# Minibinder design against a bacterial cyclophilin-like domain-containing protein

Target sequence: MVVKITAGRHVLKAKLDDSAASRALWGKLPLTLPMSNLYGREMCFHFGPGGLPANEAKDQGYKVGDLSYWPPRGSLVILYKQNGEVFNHQTLGHINGDVSFFDKMDEADVTFEKAS

Starting binder sequence: GLQELVRIALEMLKEEIKLSDDANVIFDRVEERFHAELRRRGIDLDEAGRIHRPAFEELAVYLEAYQAAQ

Co-folded model of the target and the binder:
Amino acid sequence: MVVKITAGRHVLKAKLDDSAASRALWGKLPLTLPMSNLYGREMCFHFGPGGLPANEAKDQGYKVGDLSYWPPRGSLVILYKQNGEVFNHQTLGHINGDVSFFDKMDEADVTFEKAS
Amino acid sequence: GLQELVRIALEMLKEEIKLSDDANVIFDRVEERFHAELRRRGIDLDEAGRIHRPAFEELAVYLEAYQAAQ
Repeated sequence: MVVKITAGRHVLKAKLDDSAASRALWGKLPLTLPMSNLYGREMCFHFGPGGLPANEAKDQGYKVGDLSYWPPRGSLVILYKQNGEVFNHQTLGHINGDVSFFDKMDEADVTFEKAS
Repeated sequence: GLQELVRIALEMLKEEIKLSDDANVIFDRVEERFHAELRRRGIDLDEAGRIHRPAFEELAVYLEAYQAAQ
């Protein structure tokens, strides 16, 4: 499952893993989500608690470019900067390419589309 | 420390629960108030992220238990 991600003039692709949560996200596409820059490290949208069927969340770090799910608020998260944090989340996939441009955005409409 | 900030977030949650039964509305309001409190205390963005995650994990447990008892 390959997702095309568009934010302003930037176009990226992410490969999703094969999990129930990733398949549920895939089934919701296309989406344009109003994402907020939080804490200088992530773009975030809250589906709300129970937003995806995620049961594989664990206490772990992350890699820059990870697309992840945070269960407490049902949050879809693009992790664009490393701060060394370990927190409870489920990795859904990884964005290929440079995501550092998100650091210059406060809020952005981010479009997610099936690319494959 | 972190325990005091989590306690503050929980008190905000208890107030907002009385005003809505929509979890997303409740959490949006608490998050806005909590972020304002962290800014007032001069807590920078990196530290704010490290506080926010464990705080809202506890808030989510509380809200789930409260709504299940309704």

All structures and binding effects described here were computed, and none was measured.

## The contacts with target N83 and R73

Round 1 changed D to T at position 46, in the binder's third helix, and the variant ranked about level with the parent sequence, meaning the best design so far. D46 had hydrogen-bonded to target N83, whereas threonine only grazed it. That bond therefore seemed to contribute little, and the edit was not kept.

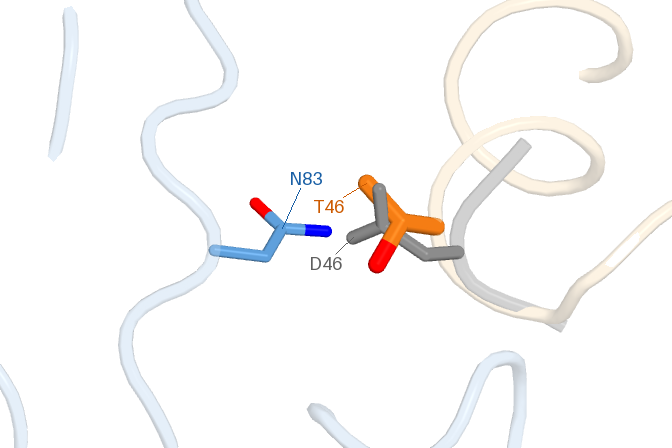
D to T at binder position 46 beside target N83, with the old side chain in gray, the new one in orange and the target in blue. Only one of the repeated predictions is pictured each time, with dashes for its possible hydrogen bonds; the text counts only contacts that most of the models share.

In round 2, D to E at position 28, in the second helix, left predicted affinity essentially unchanged. Glutamate, one carbon longer, gave up the salt bridge to target R73 and made only marginal contact. A new hydrogen bond from binder E57 to target W70 may have offset the loss. The parent sequence kept D28.

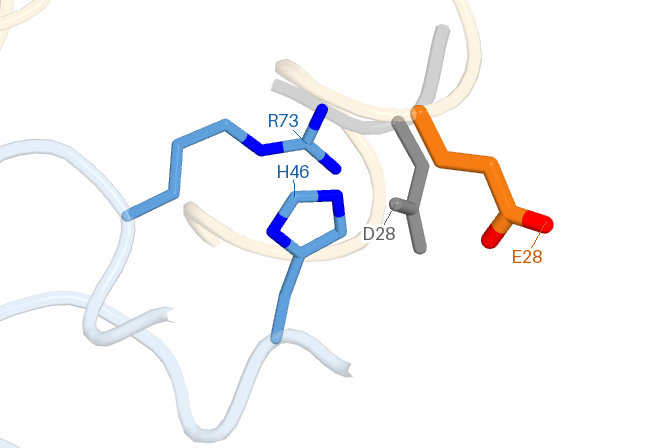
D to E at position 28, with target H46 and R73.

Round 3, F to D at position 27, was predicted to impair binding severely. The phenylalanine ring had rested against target P49 and R73, and the variant could not be placed reliably on the target. A short, charged side chain was probably a poor substitute for that broad nonpolar surface, even near an arginine.

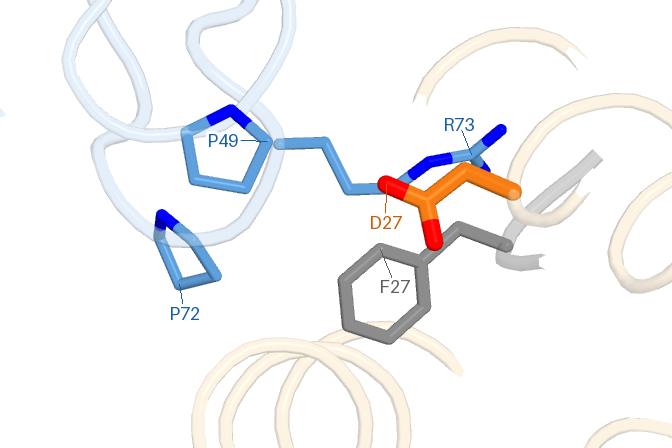
F to D at position 27, with target P49, P72 and R73.

With E to I at position 31, round 4 ranked lower. Binder E31 had joined D28, one helical turn away, in forming salt bridges with target R73. Isoleucine cannot pair with a charge, which plausibly explained the decline, although the modelled complex was too uncertain to show its contacts.

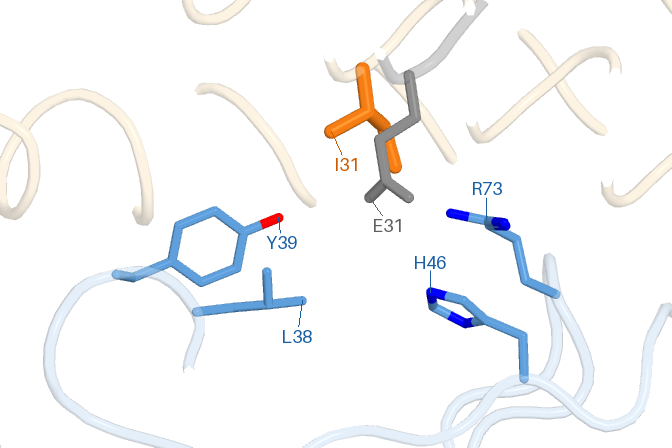
E to I at position 31, with target L38, Y39, H46 and R73.

## The aromatic surface at target Y39 and W70

Round 5 combined F to I at position 27, R to D at position 53 and E to A at position 57, and predicted affinity was lower. In the parent sequence, R53 reached from the third helix to form a salt bridge with target E42 and lie against W70 and F87, while binder E57 only brushed the target. No dependable binding geometry emerged. An aspartate repelled by target E42 or the loss of the binder's F27 ring could have been responsible, but the effects could not be separated.

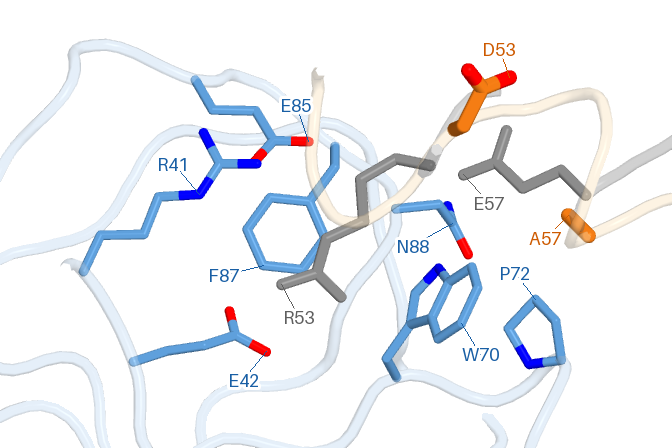
R to D at position 53 and E to A at position 57, with target residues including E42, W70, P72 and F87.

Round 6 combined F to L at position 34, H to N at position 52 and V to P at position 61. It ranked far higher, and all three edits entered the parent sequence. Positions 34 and 61 had no consistent contact with the target before or after. Binder H52 had packed against target Y39 and W70 and hydrogen-bonded to Y39; the smaller asparagine kept both interactions with Y39 but left W70. Elsewhere, binder D46 gained packing against target N83, and binder E57 came near the similarly charged target D59. This round alone could not assign credit to any one edit.

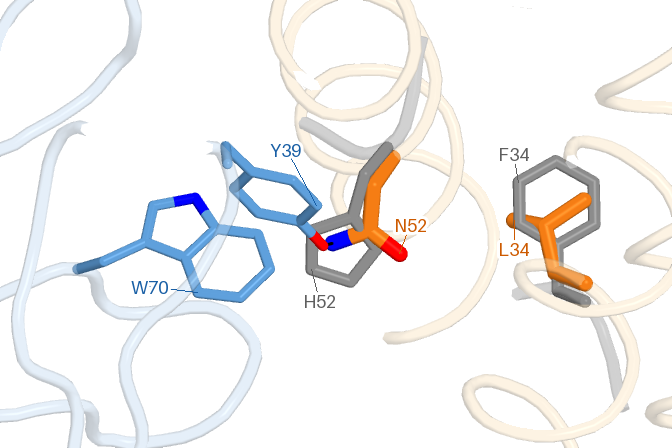
H to N at position 52 and F to L at position 34, with target Y39 and W70.

Round 7 made the reverse edit, N to H at position 52, and predicted affinity was much lower. Histidine regained its contact with target W70 and still engaged Y39, while binder D46 lost its packing on target N83. Because L34 and P61 stayed in place, this isolated a strong preference for asparagine in that background. The smaller polar group may have satisfied Y39 while letting the helix settle more favorably.

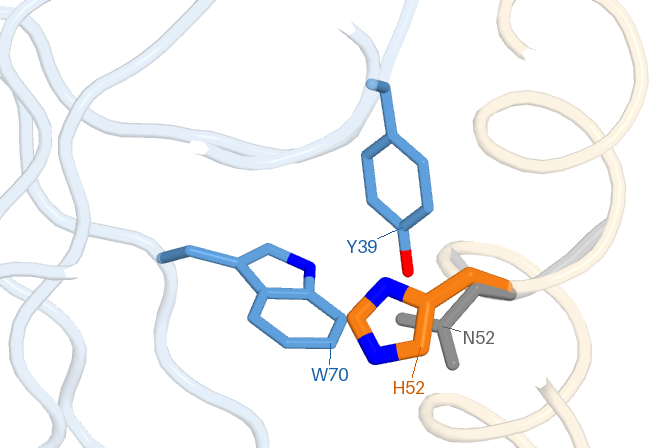
N to H at position 52, with target Y39 and W70.

## The target loops around R73, P49 and N83

In round 8, D to Q at position 28 was predicted to impair binding greatly. Aspartate had formed a salt bridge with target R73, and the glutamine variant had no trustworthy placement. Since the similarly sized glutamate had been tolerated in an earlier parent sequence, negative charge appeared to matter more here than length.

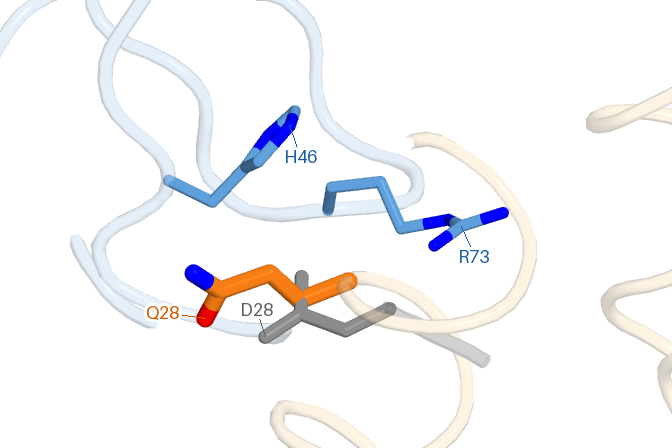
D to Q at position 28, with target H46 and R73.

Round 9 changed N to Q at position 24, in the second helix, and ranked far lower. N24 had lightly touched target F47, G48, P49 and R73, and the variant's position on the target was unresolved. The longer amide may not have fitted beside these loops, though such faint contacts did not clearly explain so large a drop.

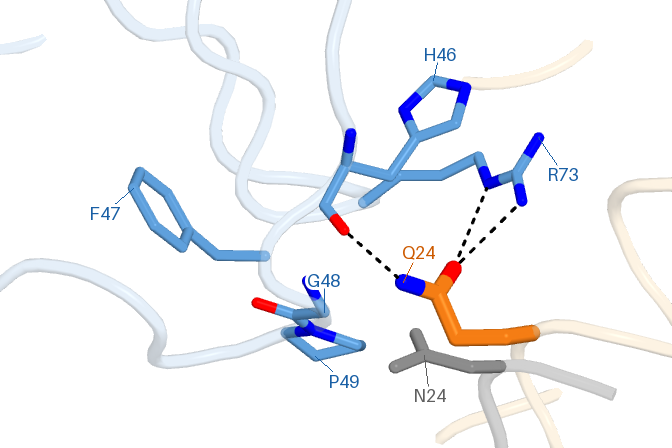
N to Q at position 24, with target H46, F47, G48, P49 and R73.

Predicted affinity was higher after round 10, D to Y at position 46, and the edit was carried forward. Aspartate had engaged only target N83. Tyrosine lost that hydrogen bond but packed against target Y39, G40 and N83 and hydrogen-bonded to K81. Its large ring probably covered the loop surface better than aspartate or the threonine tried earlier.

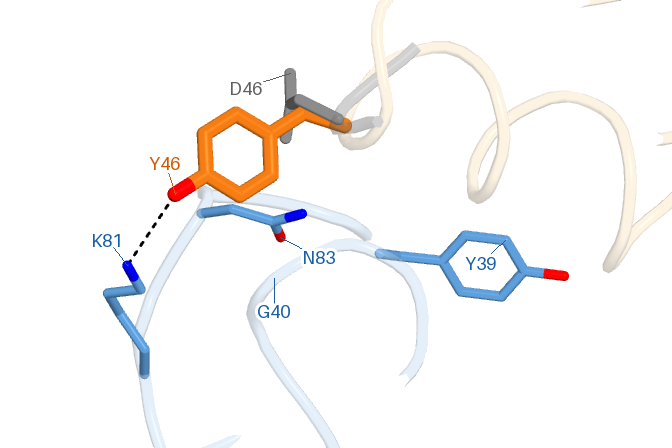
D to Y at position 46, with target Y39, G40, K81 and N83.

## The pocket at target E42 and the margins of the interface

Round 11, E to K at position 32, ranked far below the parent sequence. E32, in the second helix, had no persistent target contact, and the variant gave no reliable complex, so contacts did not explain the result. The charge reversal might have disturbed the binder itself or its overall attraction to the target.

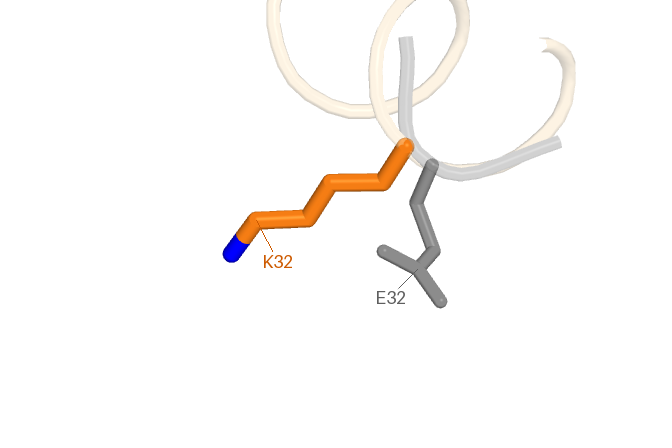
E to K at position 32, laid onto the parent sequence's pose, with no target residue near enough to draw.

In round 12, R to F at position 53 lowered predicted affinity sharply. Arginine had paired with target E42 and packed against W70 and F87, despite the nearby positive charge of target R41. The variant's contacts could not be determined. Phenylalanine offers a packing surface but no charge, so the site seemed to need arginine's reach, its charge or both.

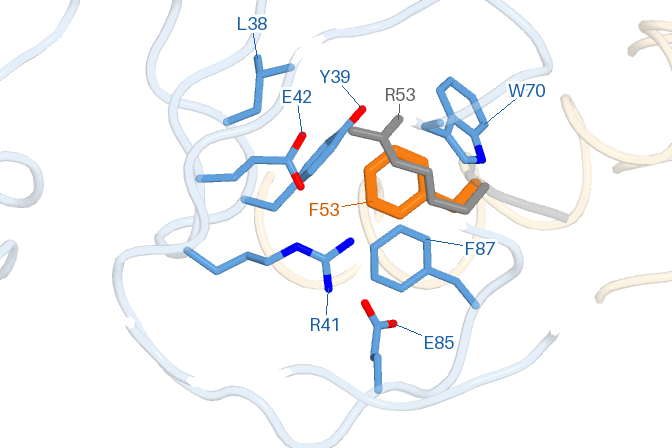
R to F at position 53, with target residues including R41, E42, W70 and F87.

Round 13, E to V at position 58, was predicted to improve binding, and valine joined the parent sequence. Neither side chain at this third-helix position made lasting contact with the target, and binder Y46 lost its packing against target Y39 and G40. The contacts thus did not account for the gain, which may have been an indirect effect of removing a charge.

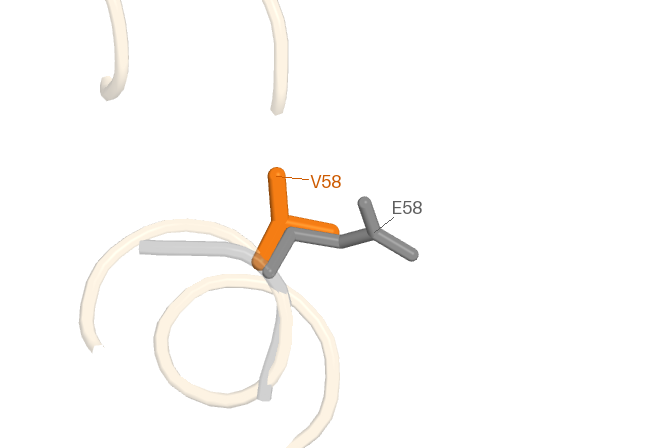
E to V at position 58, with no target residue near enough to draw.

## The binder's third helix along target Y39 and W70

After L to E at position 45, round 14 ranked about the same, and leucine stayed. Both side chains packed against target Y39. The methylene groups of glutamate could presumably supply that contact, suggesting that the position did not require a fully nonpolar residue.

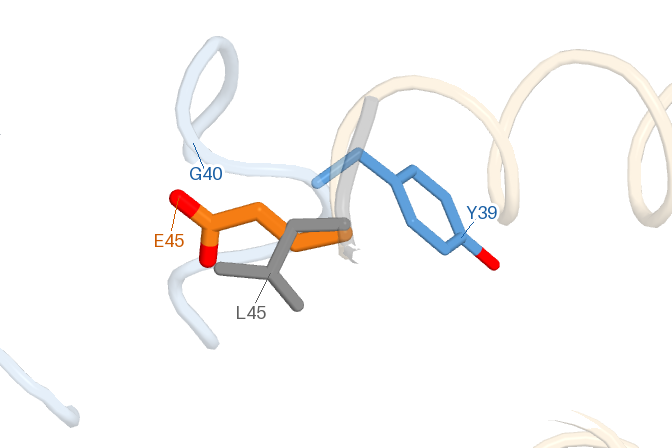
L to E at position 45, with target Y39 and G40.

Round 15 brought together R to L at position 53, F to Y at position 56 and A to G at position 60, and predicted affinity was far lower. Binder F56 had rested on target W70 and R73, and binder A60 on target P72. The variant could not be positioned with confidence. Leucine could not replace the salt bridge to target E42, tyrosine added a hydroxyl to a packing ring, and glycine removed a methyl group and can loosen helices. Any of these could have contributed.

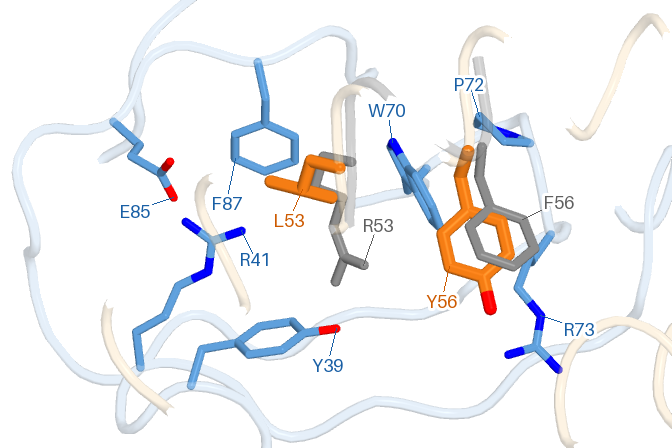
R to L at position 53 and F to Y at position 56, with target residues including W70, P72, R73 and F87.

Round 16 changed G to Y at position 49, N to W at position 52 and R to K at position 53, which together were predicted to impair binding severely. Binder G49 had skimmed target Y39, R41 and E85, close to where binder N52 met Y39. The new arrangement was uncertain. Two bulky rings may have crowded this region, and lysine kept arginine's charge without its flat guanidinium group, but no single cause was isolated.

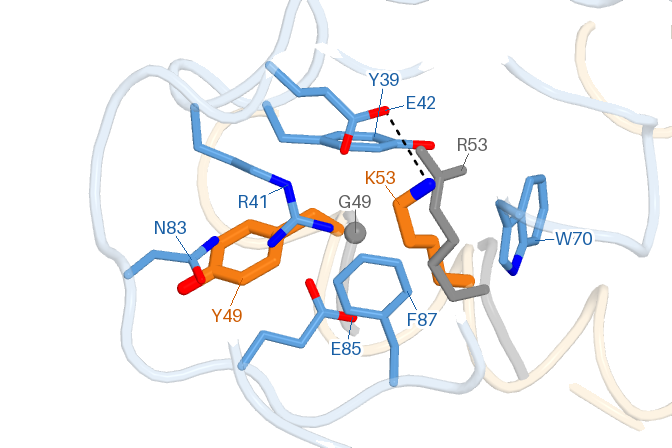
R to K at position 53 and G to Y at position 49, with target residues including Y39, R41, E42, W70 and E85.

## The whole interface

The best design came from round 13 and ranked far higher than the start. It carried F to L at position 34, D to Y at position 46, H to N at position 52, E to V at position 58 and V to P at position 61.

Final binder sequence: GLQELVRIALEMLKEEIKLSDDANVIFDRVEERLHAELRRRGIDLYEAGRINRPAFEVLAPYLEAYQAAQ

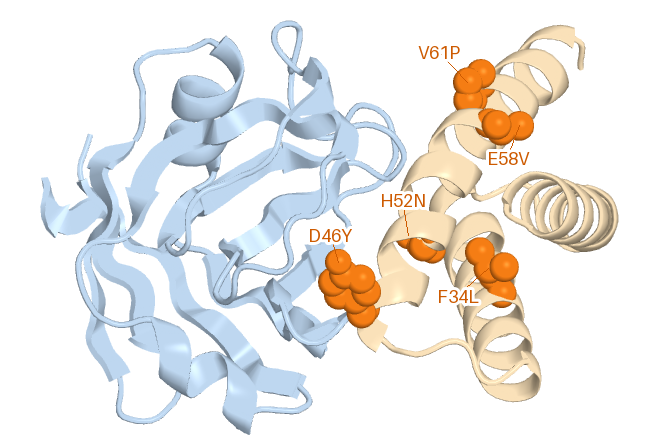
The final complex, with the target in pale blue, the binder in pale orange and the side chains that differ from the start as orange spheres.

On the binder's second helix, the predictions favored an aromatic ring at position 27 against target P49 and R73, acidic side chains at positions 28 and 31 near R73, and a short amide at position 24, which in the final model hydrogen-bonded to the backbone of target F47.

On the third helix, they favored asparagine at position 52 against target Y39, arginine at position 53 among target E42, W70 and F87, and tyrosine at position 46 against target N83. Position 45 accepted leucine or glutamate. Binder A23, H35, A48, R50, F56 and A60 completed the modelled interface, though none was edited alone. Away from the contact surface, valine was preferred to glutamate at position 58.

The predictions argued against removing the acids facing target R73, putting aspartate at position 27, enlarging the binder's N24 or N52, replacing its R53, or reversing the charge at position 32.